# Nanobody substitutions against a Bosea RraA

The target is RraA, regulator of RNase E activity, from an unclassified Bosea; the sequence used may be a single domain of the protein. Its binding site is mostly loops, flanked by short stretches of helix and strand, and is rich in arginine and lysine.

Target sequence: MNTQNLPSRPGPITVCAQLGDAARVMPPYLQFQTQPKRYRGRVATLSVFGGNRALDDALRNVCQDRVVVIDAQSQTLTSFFGQAQLGHALAGKVRAIVLFGAICGPSKLKEAVIPIIAMGITPRMAPSGSGTLIRHHFMTEIGPIQDEGPDNGQPGDYIVGSENGHVICKTTDYARVFGQNAL

Starting nanobody: QVQLQESGGGLVQAGGSLRLSCAVSGSIFSFFDFDWYRQAPGKQRELVASLFINDNTEYADSVKGRFTITRDNAKNTVYLQMNSLKPEDTAVYYCHAENLFTSNSDNWDDYWGQGTQVTVSS

In silico complex, binder last:
Amino acid sequence: MNTQNLPSRPGPITVCAQLGDAARVMPPYLQFQTQPKRYRGRVATLSVFGGNRALDDALRNVCQDRVVVIDAQSQTLTSFFGQAQLGHALAGKVRAIVLFGAICGPSKLKEAVIPIIAMGITPRMAPSGSGTLIRHHFMTEIGPIQDEGPDNGQPGDYIVGSENGHVICKTTDYARVFGQNAL
Amino acid sequence: QVQLQESGGGLVQAGGSLRLSCAVSGSIFSFFDFDWYRQAPGKQRELVASLFINDNTEYADSVKGRFTITRDNAKNTVYLQMNSLKPEDTAVYYCHAENLFTSNSDNWDDYWGQGTQVTVSS
């Protein structure tokens, strides 16, 4: 690869340019809520309903090394993600949070060392409780977002994000174009 | 200007150990993800280990259990502890860093060291 070839660590503009229609641009209402402005990684998907305890357990225990895409059904008046959820994500070594929903307590979240991307801010936290958590995929306006399902052999999605935007693609397409070392 | 300086390479017999160091200057150390790469003659550069800003680590399968990446924030230094070395670990090892607090570039291969040679003899 010469100096004009593809970078081994591409940003989202480059991913869009090289993957074309295989890259899906995530909705522009998803905005950084924290100071780190770059992230990339394999996706874990969590759909949360009703309460936070199952989400908290998943963030702490089953999302290591993942960019966690959280489906709160685009609810922006009540949040499932505040300081407690950040604590669980950090303990679970999550790479980043992409929330289809709102955060609560942005002044406390601004100092997070991992990026948190969300639709906005609300002062209302969901009540504590077990809730329901669904893993593996959910539908968005840009189509399904899927994690790597170990039992079904699917590679799952890969996401690259910065202030230039957020792009999702199949992990296999990303690796095919940018190489296994880019992961 | 951010600079990465590797040290600690050399010649070692199979089964031996080395610790590589990467000293970082010119920016806030805590803003970076770090990687070690290696390149053997005639081969492509390969990722060996990563240390993320959240302190998670990842390793190539070929070194898992033998190599450990760590950091010392007080010394602005990243380490690669290499144990149970094999002749196939012979390569030039490169430190790499990515600044997570800037987003203007769409090429995130931000900073590379010059490399340090590791040679493992049978």

All structures and binding outcomes here are computed predictions, not measurements. Numbering runs sequentially along each chain and follows no antibody scheme.

At the start, the binder's CDR3 loop lies along target residues Pro7 to Thr14 and Gln35 to Arg40, while CDR2 faces Asp65, Lys93 and Arg95. Each variant is built on and compared with the best design so far, the incumbent.

1. What does D110Q do in CDR3? It is predicted to impair binding, so the starting design remains the incumbent. The binder's Asp110 forms a salt bridge with target Arg38, whereas glutamine only grazes target Pro7, Ser8 and Arg9. The amide is polar but uncharged, and losing the charge pair is the likely cost.

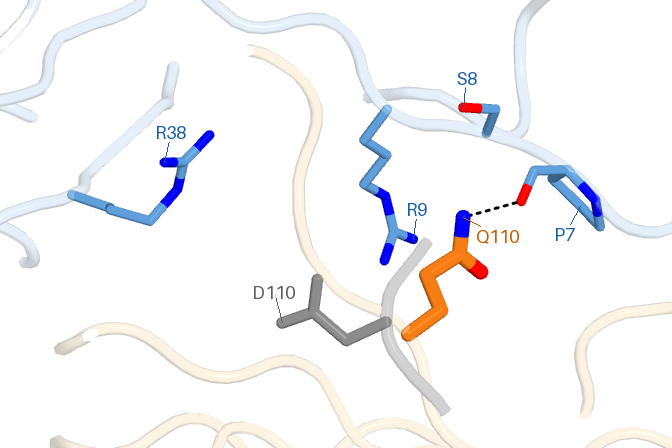
D110Q beside Pro7, Ser8, Arg9 and Arg38, with the old side chain gray, the new one orange and target residues blue. These views use one predicted model apiece and draw its polar contacts as dashes; the description keeps to bonds found in a majority of the models.

2. How does the CDR2 pair N54G+N56S fare? It is expected to enhance affinity greatly and becomes the incumbent. The binder's Asn54 hydrogen-bonds to the target backbone at Lys93 and Val94, contacts that glycine gives up. At binder position 56, serine trades asparagine's hydrogen bonds with target Gln64 and Asp65 for one with Arg95, while still resting against Asp65. Nearby, binder Ile53 reaches target Val113, and binder Glu58 no longer sits close to the like charge of Asp65. Smaller residues may let the loop settle better, though neither substitution can be credited alone.

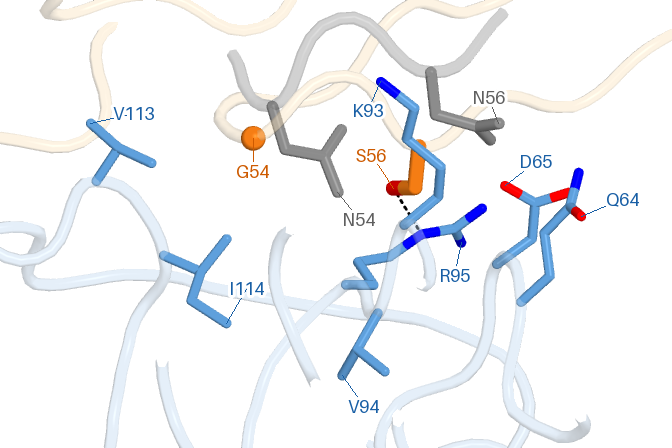
N54G+N56S with target Gln64, Asp65, Lys93, Val94, Arg95, Val113 and Ile114.

3. What comes of N107D in CDR3? The variant is a far poorer predicted binder and is dropped. The binder's Asn107 makes a backbone hydrogen bond to target Arg38; aspartate bonds instead to target Thr14 and the Gly11 backbone. The pose shifts, and binder framework residues Arg45 and Leu47 lose their hydrogen bonds to target Asn181. The new local bonds seem to come at the expense of the wider fit.

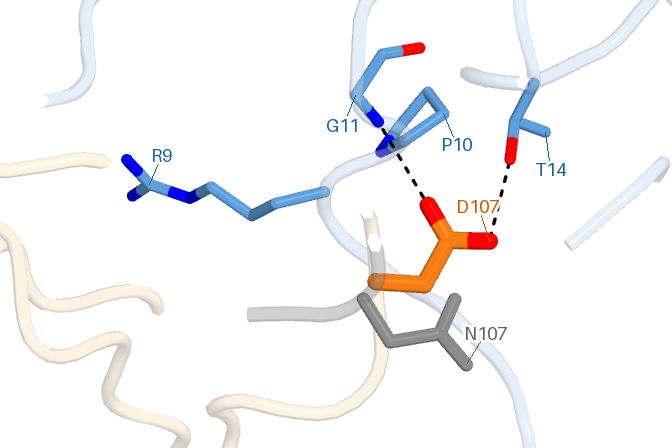
N107D with target Arg9, Pro10, Gly11 and Thr14.

4. Where does G54D+S56A take CDR2? It is predicted to impair binding severely and is discarded. The variant has no reliable docked position, so its contacts cannot be read. Alanine lacks the hydroxyl that binder Ser56 can offer target Arg95, and aspartate adds bulk and charge where binder Gly54 sits near target Val113 and Ile114. Either could be responsible.

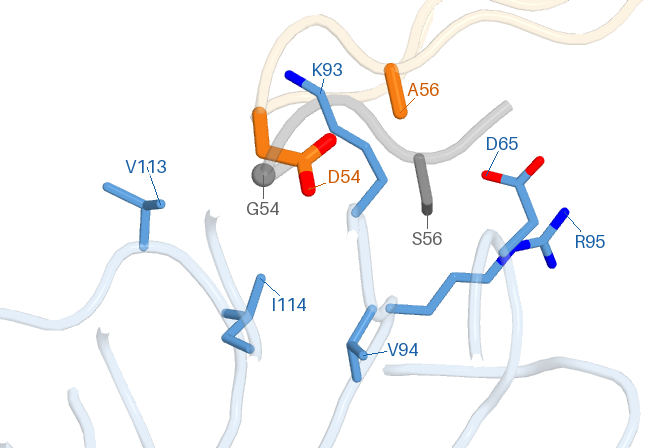
G54D+S56A with target Asp65, Lys93, Val94, Arg95, Val113 and Ile114.

5. What about F52L+T102Q, spanning CDR2 and CDR3? This is expected to be a much weaker binder, and the incumbent stays. There, binder Phe52 lies against target Arg40 and Arg95, and the backbone of binder Thr102 bonds to target Arg38. Aromatic rings pair well with arginine in a way leucine cannot, but the variant's placement is too uncertain to blame either substitution.

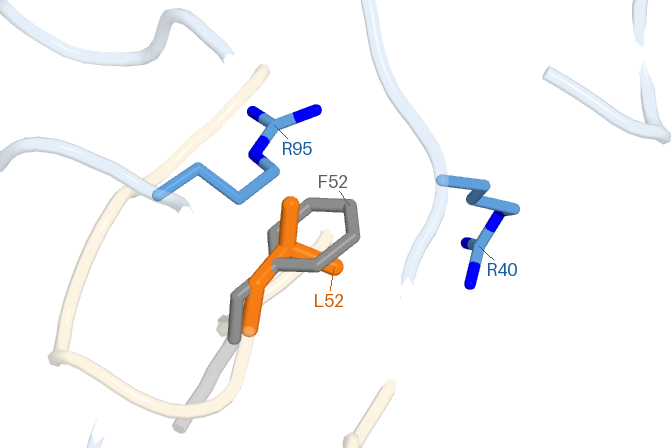
F52L with target Arg40 and Arg95, the variant laid onto the earlier design's pose.

6. What does L100Y bring to CDR3? Predicted binding is about the same, and leucine is kept. Both residues make a backbone hydrogen bond with target Lys37 and touch Arg38. Tyrosine also reaches target Pro36 and Pro115, but binder framework contacts with target Pro7 and Asn181 disappear. The gains and losses may simply cancel.

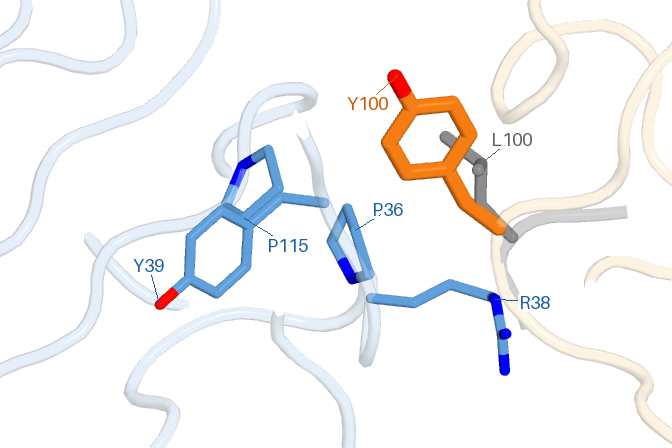
L100Y with target Pro36, Arg38, Tyr39 and Pro115.

7. How does S105D play out in CDR3? It is inferior by the score and is not retained. The binder's Ser105 only brushes target Arg38 and Asn164, and aspartate finds no stable partner. Binder Tyr37 and Leu47 also lose contacts with target Pro7 and Asn181, respectively. An unpaired charge may be unhelpful here, but the contacts offer little explanation.

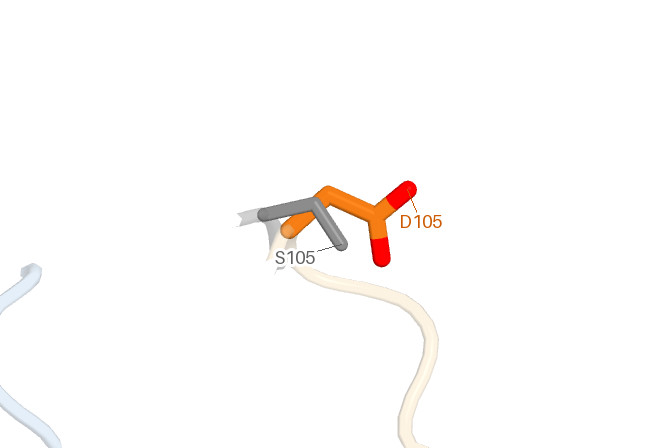
S105D, with no target residue near enough to be drawn.

8. What happens with D106V, one position along? It is expected to reduce affinity sharply, so aspartate stays. The binder's Asp106 hydrogen-bonds to the target backbone at Ile13 and Thr14, and to the side chains of Thr14 and Asn164. Valine merely rests against Ile13. A carboxylate suits the exposed backbone NH groups typical of a helix's first turn, and a hydrocarbon side chain cannot accept their hydrogen bonds.

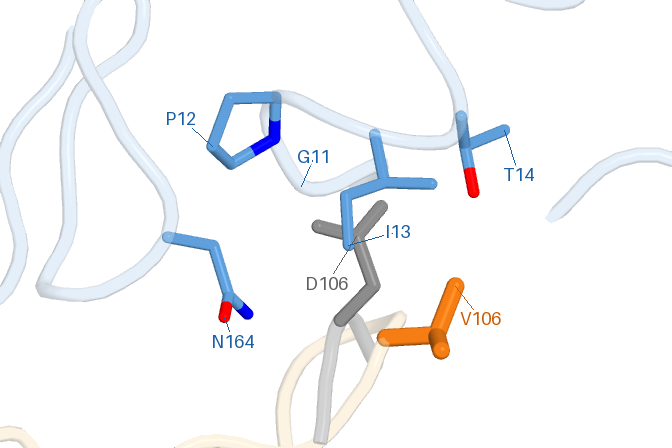
D106V with target Gly11, Pro12, Ile13, Thr14 and Asn164.

9. How do the CDR3 substitutions F101L+S105D behave together? Predicted affinity is essentially unchanged, as is the incumbent. Leucine keeps binder Phe101's contact with target Gln35 but loses Pro36. This time binder Asp105 engages the target, bonding to Ser162, Asn164 and the Ile13 backbone, while binder Asp106 loses its own bond to that backbone. The neighboring aspartates appear to trade roles for no net gain.

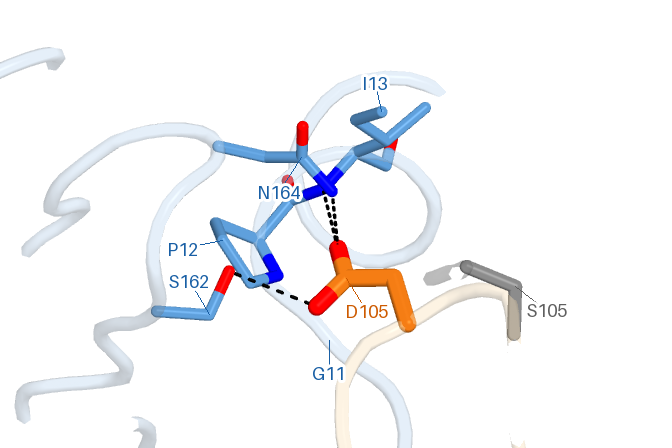
S105D with target Gly11, Pro12, Ile13, Ser162 and Asn164.

10. What is the effect of E58K+F101A, in CDR2 and CDR3? The pair is predicted to impair binding and is set aside. The binder's Glu58 forms salt bridges with target Arg42 and Arg95; lysine instead bonds to the backbone of target Leu183. Alanine at binder position 101 scarcely reaches target Gln35 and Pro36, and the pose shifts. Reversing a charge beside arginines is a plausible cause, but its effect cannot be separated from the loss of the ring.

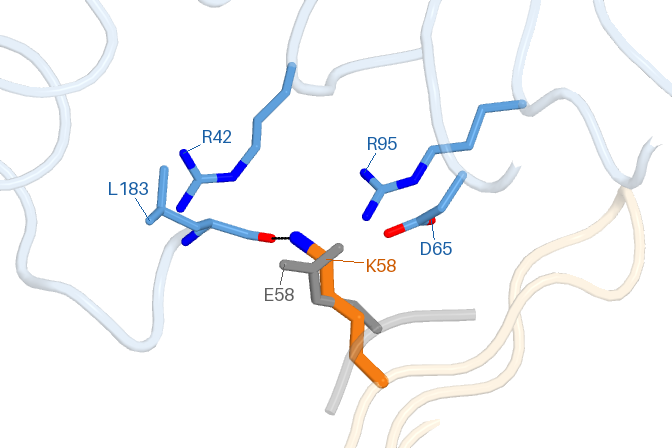
E58K with target Arg42, Asp65, Arg95 and Leu183.

11. What follows from E98D+D106Y in CDR3? The result is a poorer predicted binder, and neither substitution is kept. The binder's Glu98 pairs with target Arg9, a salt bridge the shorter aspartate does not make. Tyrosine at binder position 106 touches target Ile13 and bonds through its backbone to Gly11 and Thr14, but lacks the carboxylate's network. Both losses could contribute.

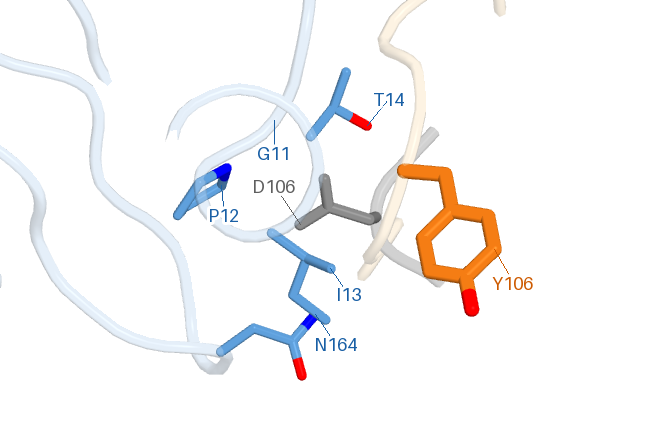
D106Y with target Gly11, Pro12, Ile13, Thr14 and Asn164.

12. What does W108A do to CDR3? It is predicted to improve binding and joins N54G+N56S in the new incumbent. The binder's Trp108 lies against target Arg9 and Arg38, and alanine keeps only the Arg38 contact. Its neighbors gain hydrogen bonds, however: binder Asp106 through its backbone to target Arg38, and binder Asn107 to the backbone of target Gly11. Removing the bulky ring probably lets the loop sit closer.

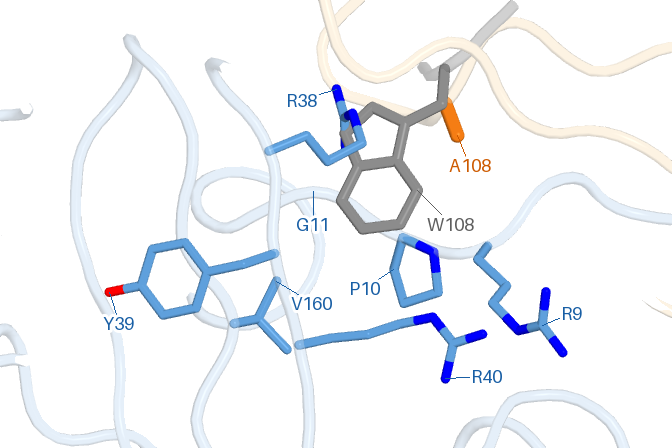
W108A with target Arg9, Pro10, Gly11, Arg38, Tyr39, Arg40 and Val160.

13. How does S56Y+F101H, in CDR2 and CDR3, compare? It is far inferior by the score and is dropped. Tyrosine lies against target Gln64, Asp65 and Lys93 but forfeits binder Ser56's hydrogen bond to target Arg95. Binder Thr57 loses its backbone bonds to Asp65 and Arg95, and binder Glu58 loses its salt bridge with target Arg42. Histidine at binder position 101 keeps target Gln35 but not Pro36. The pattern suggests a crowded CDR2, although histidine may share the blame.

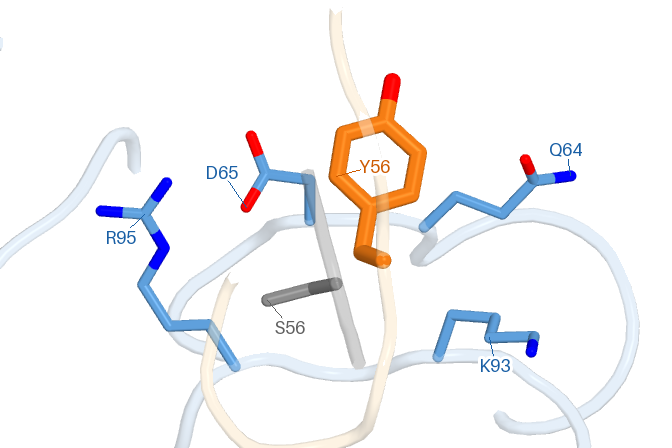
S56Y with target Gln64, Asp65, Lys93 and Arg95.

14. What does D106N change in CDR3? The variant is expected to be a weaker binder, and the incumbent stands. Asparagine is close to aspartate in shape, yet it keeps only a backbone hydrogen bond with target Gly11, losing the bonds to Ile13, Thr14, Arg38 and Asn164. With valine and tyrosine also unable to reproduce this network, the site seems to call for the carboxylate itself.

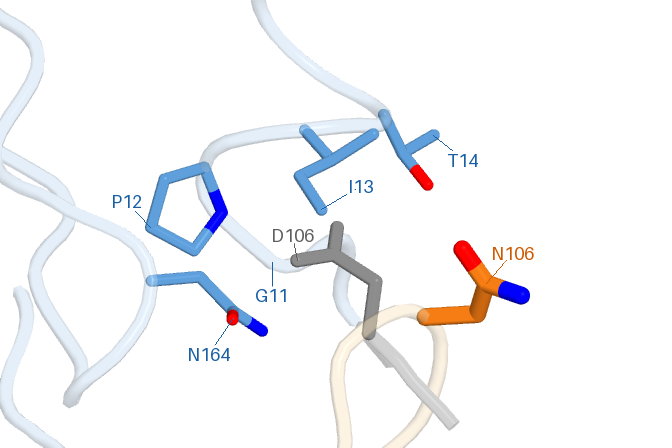
D106N with target Gly11, Pro12, Ile13, Thr14 and Asn164.

15. What about D55F+L100M, in CDR2 and CDR3? Predicted binding is roughly level, and neither is carried forward. The binder's Asp55 rests against target Lys93, which phenylalanine hardly touches. Methionine keeps binder Leu100's backbone bond with target Lys37 and adds packing and a backbone bond with Arg38. As with tyrosine, this suggests that position 100 works mainly through its backbone.

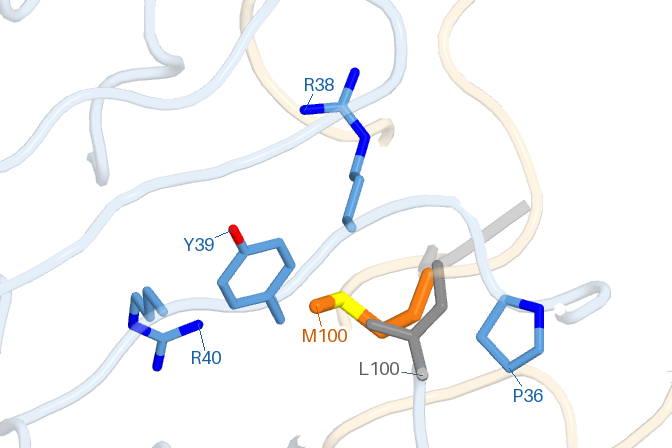
L100M with target Pro36, Arg38, Tyr39 and Arg40.

16. How does D35G fare in CDR1? It is expected to reduce affinity and is not adopted. The binder's Asp35 forms a salt bridge with target Arg9, while glycine makes no lasting contact. Binder Tyr37 gains a contact with target Asn181, but that apparently does not make up for the lost charge pair.

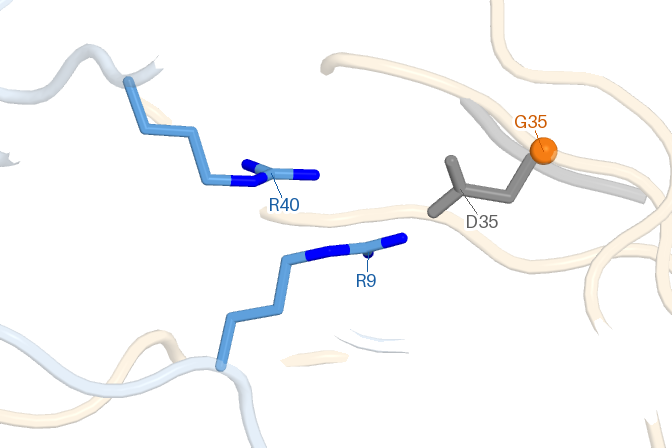
D35G with target Arg9 and Arg40.

17. What comes of S105A in CDR3? It is about equal by the score, so serine remains. The binder's Ser105 only skims target Arg38, and alanine only skims target Asn164. The hydroxyl seems to contribute little.

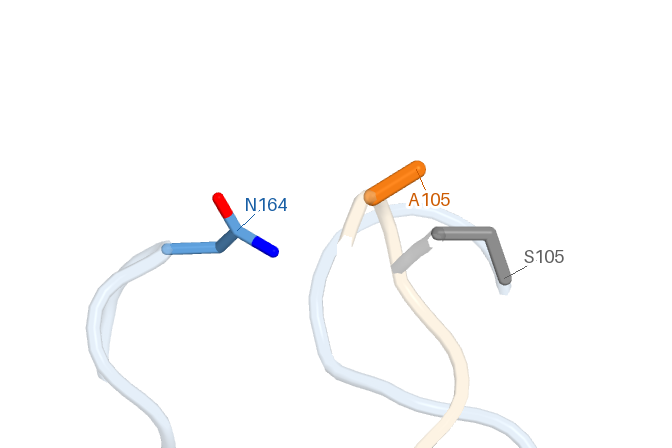
S105A with target Asn164.

18. What does F101L do alone in CDR3? Expected affinity holds about steady, and phenylalanine is kept. Leucine again touches target Gln35 without reaching Pro36, and binder Phe31 gains a contact with Gln35. An aromatic ring appears dispensable here when a sizeable hydrophobic side chain replaces it.

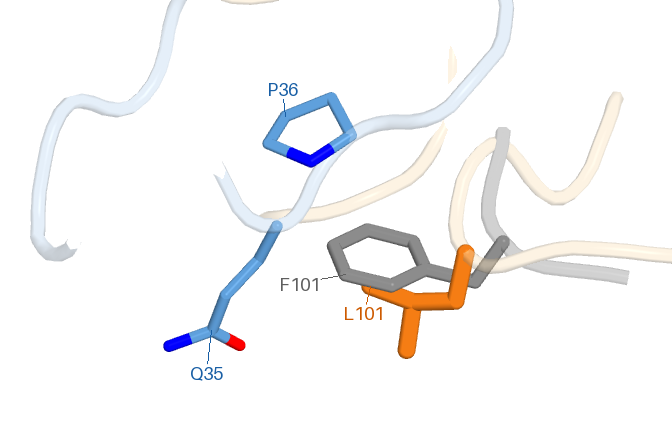
F101L with target Gln35 and Pro36.

The best design overall carries N54G+N56S+W108A. It is predicted to bind far better than the starting nanobody, and its interface is modelled with confidence.

Final nanobody: QVQLQESGGGLVQAGGSLRLSCAVSGSIFSFFDFDWYRQAPGKQRELVASLFIGDSTEYADSVKGRFTITRDNAKNTVYLQMNSLKPEDTAVYYCHAENLFTSNSDNADDYWGQGTQVTVSS

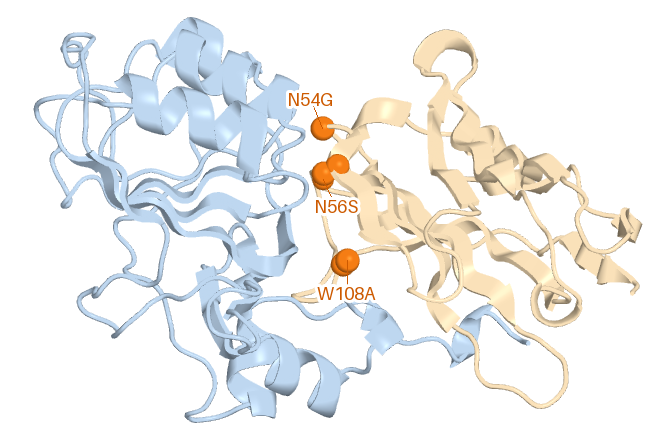
The final complex, with the target pale blue, the binder pale orange and side chains that differ from the start shown as orange spheres.

The predictions favor a binder that meets this target's arginines with acids: Asp35 for target Arg9, and Glu98 for Arg9 and Arg40, with Glu58 for Arg42. Single substitutions support Asp35, and also Asp110 in the starting design; the two glutamates were changed only in pairs. The binder's Asp106 is the clearest requirement, anchoring target Gly11 to Thr14 and Asn164 in a way that even asparagine does not.

They also favor small residues where the binder's loops approach closely: alanine at 108, and glycine at 54 together with serine at 56. Binder Phe52, lying against target Arg40 and Arg95, looks worth keeping, though it was never changed alone. Binder positions 100 and 101 accept other sizeable hydrophobic side chains, and 105 accepts alanine. The changes to avoid are removing paired acids, restoring bulk at 108, and adding acids indiscriminately: despite the basic surface, aspartate at 107, or on its own at 105, is predicted to weaken binding.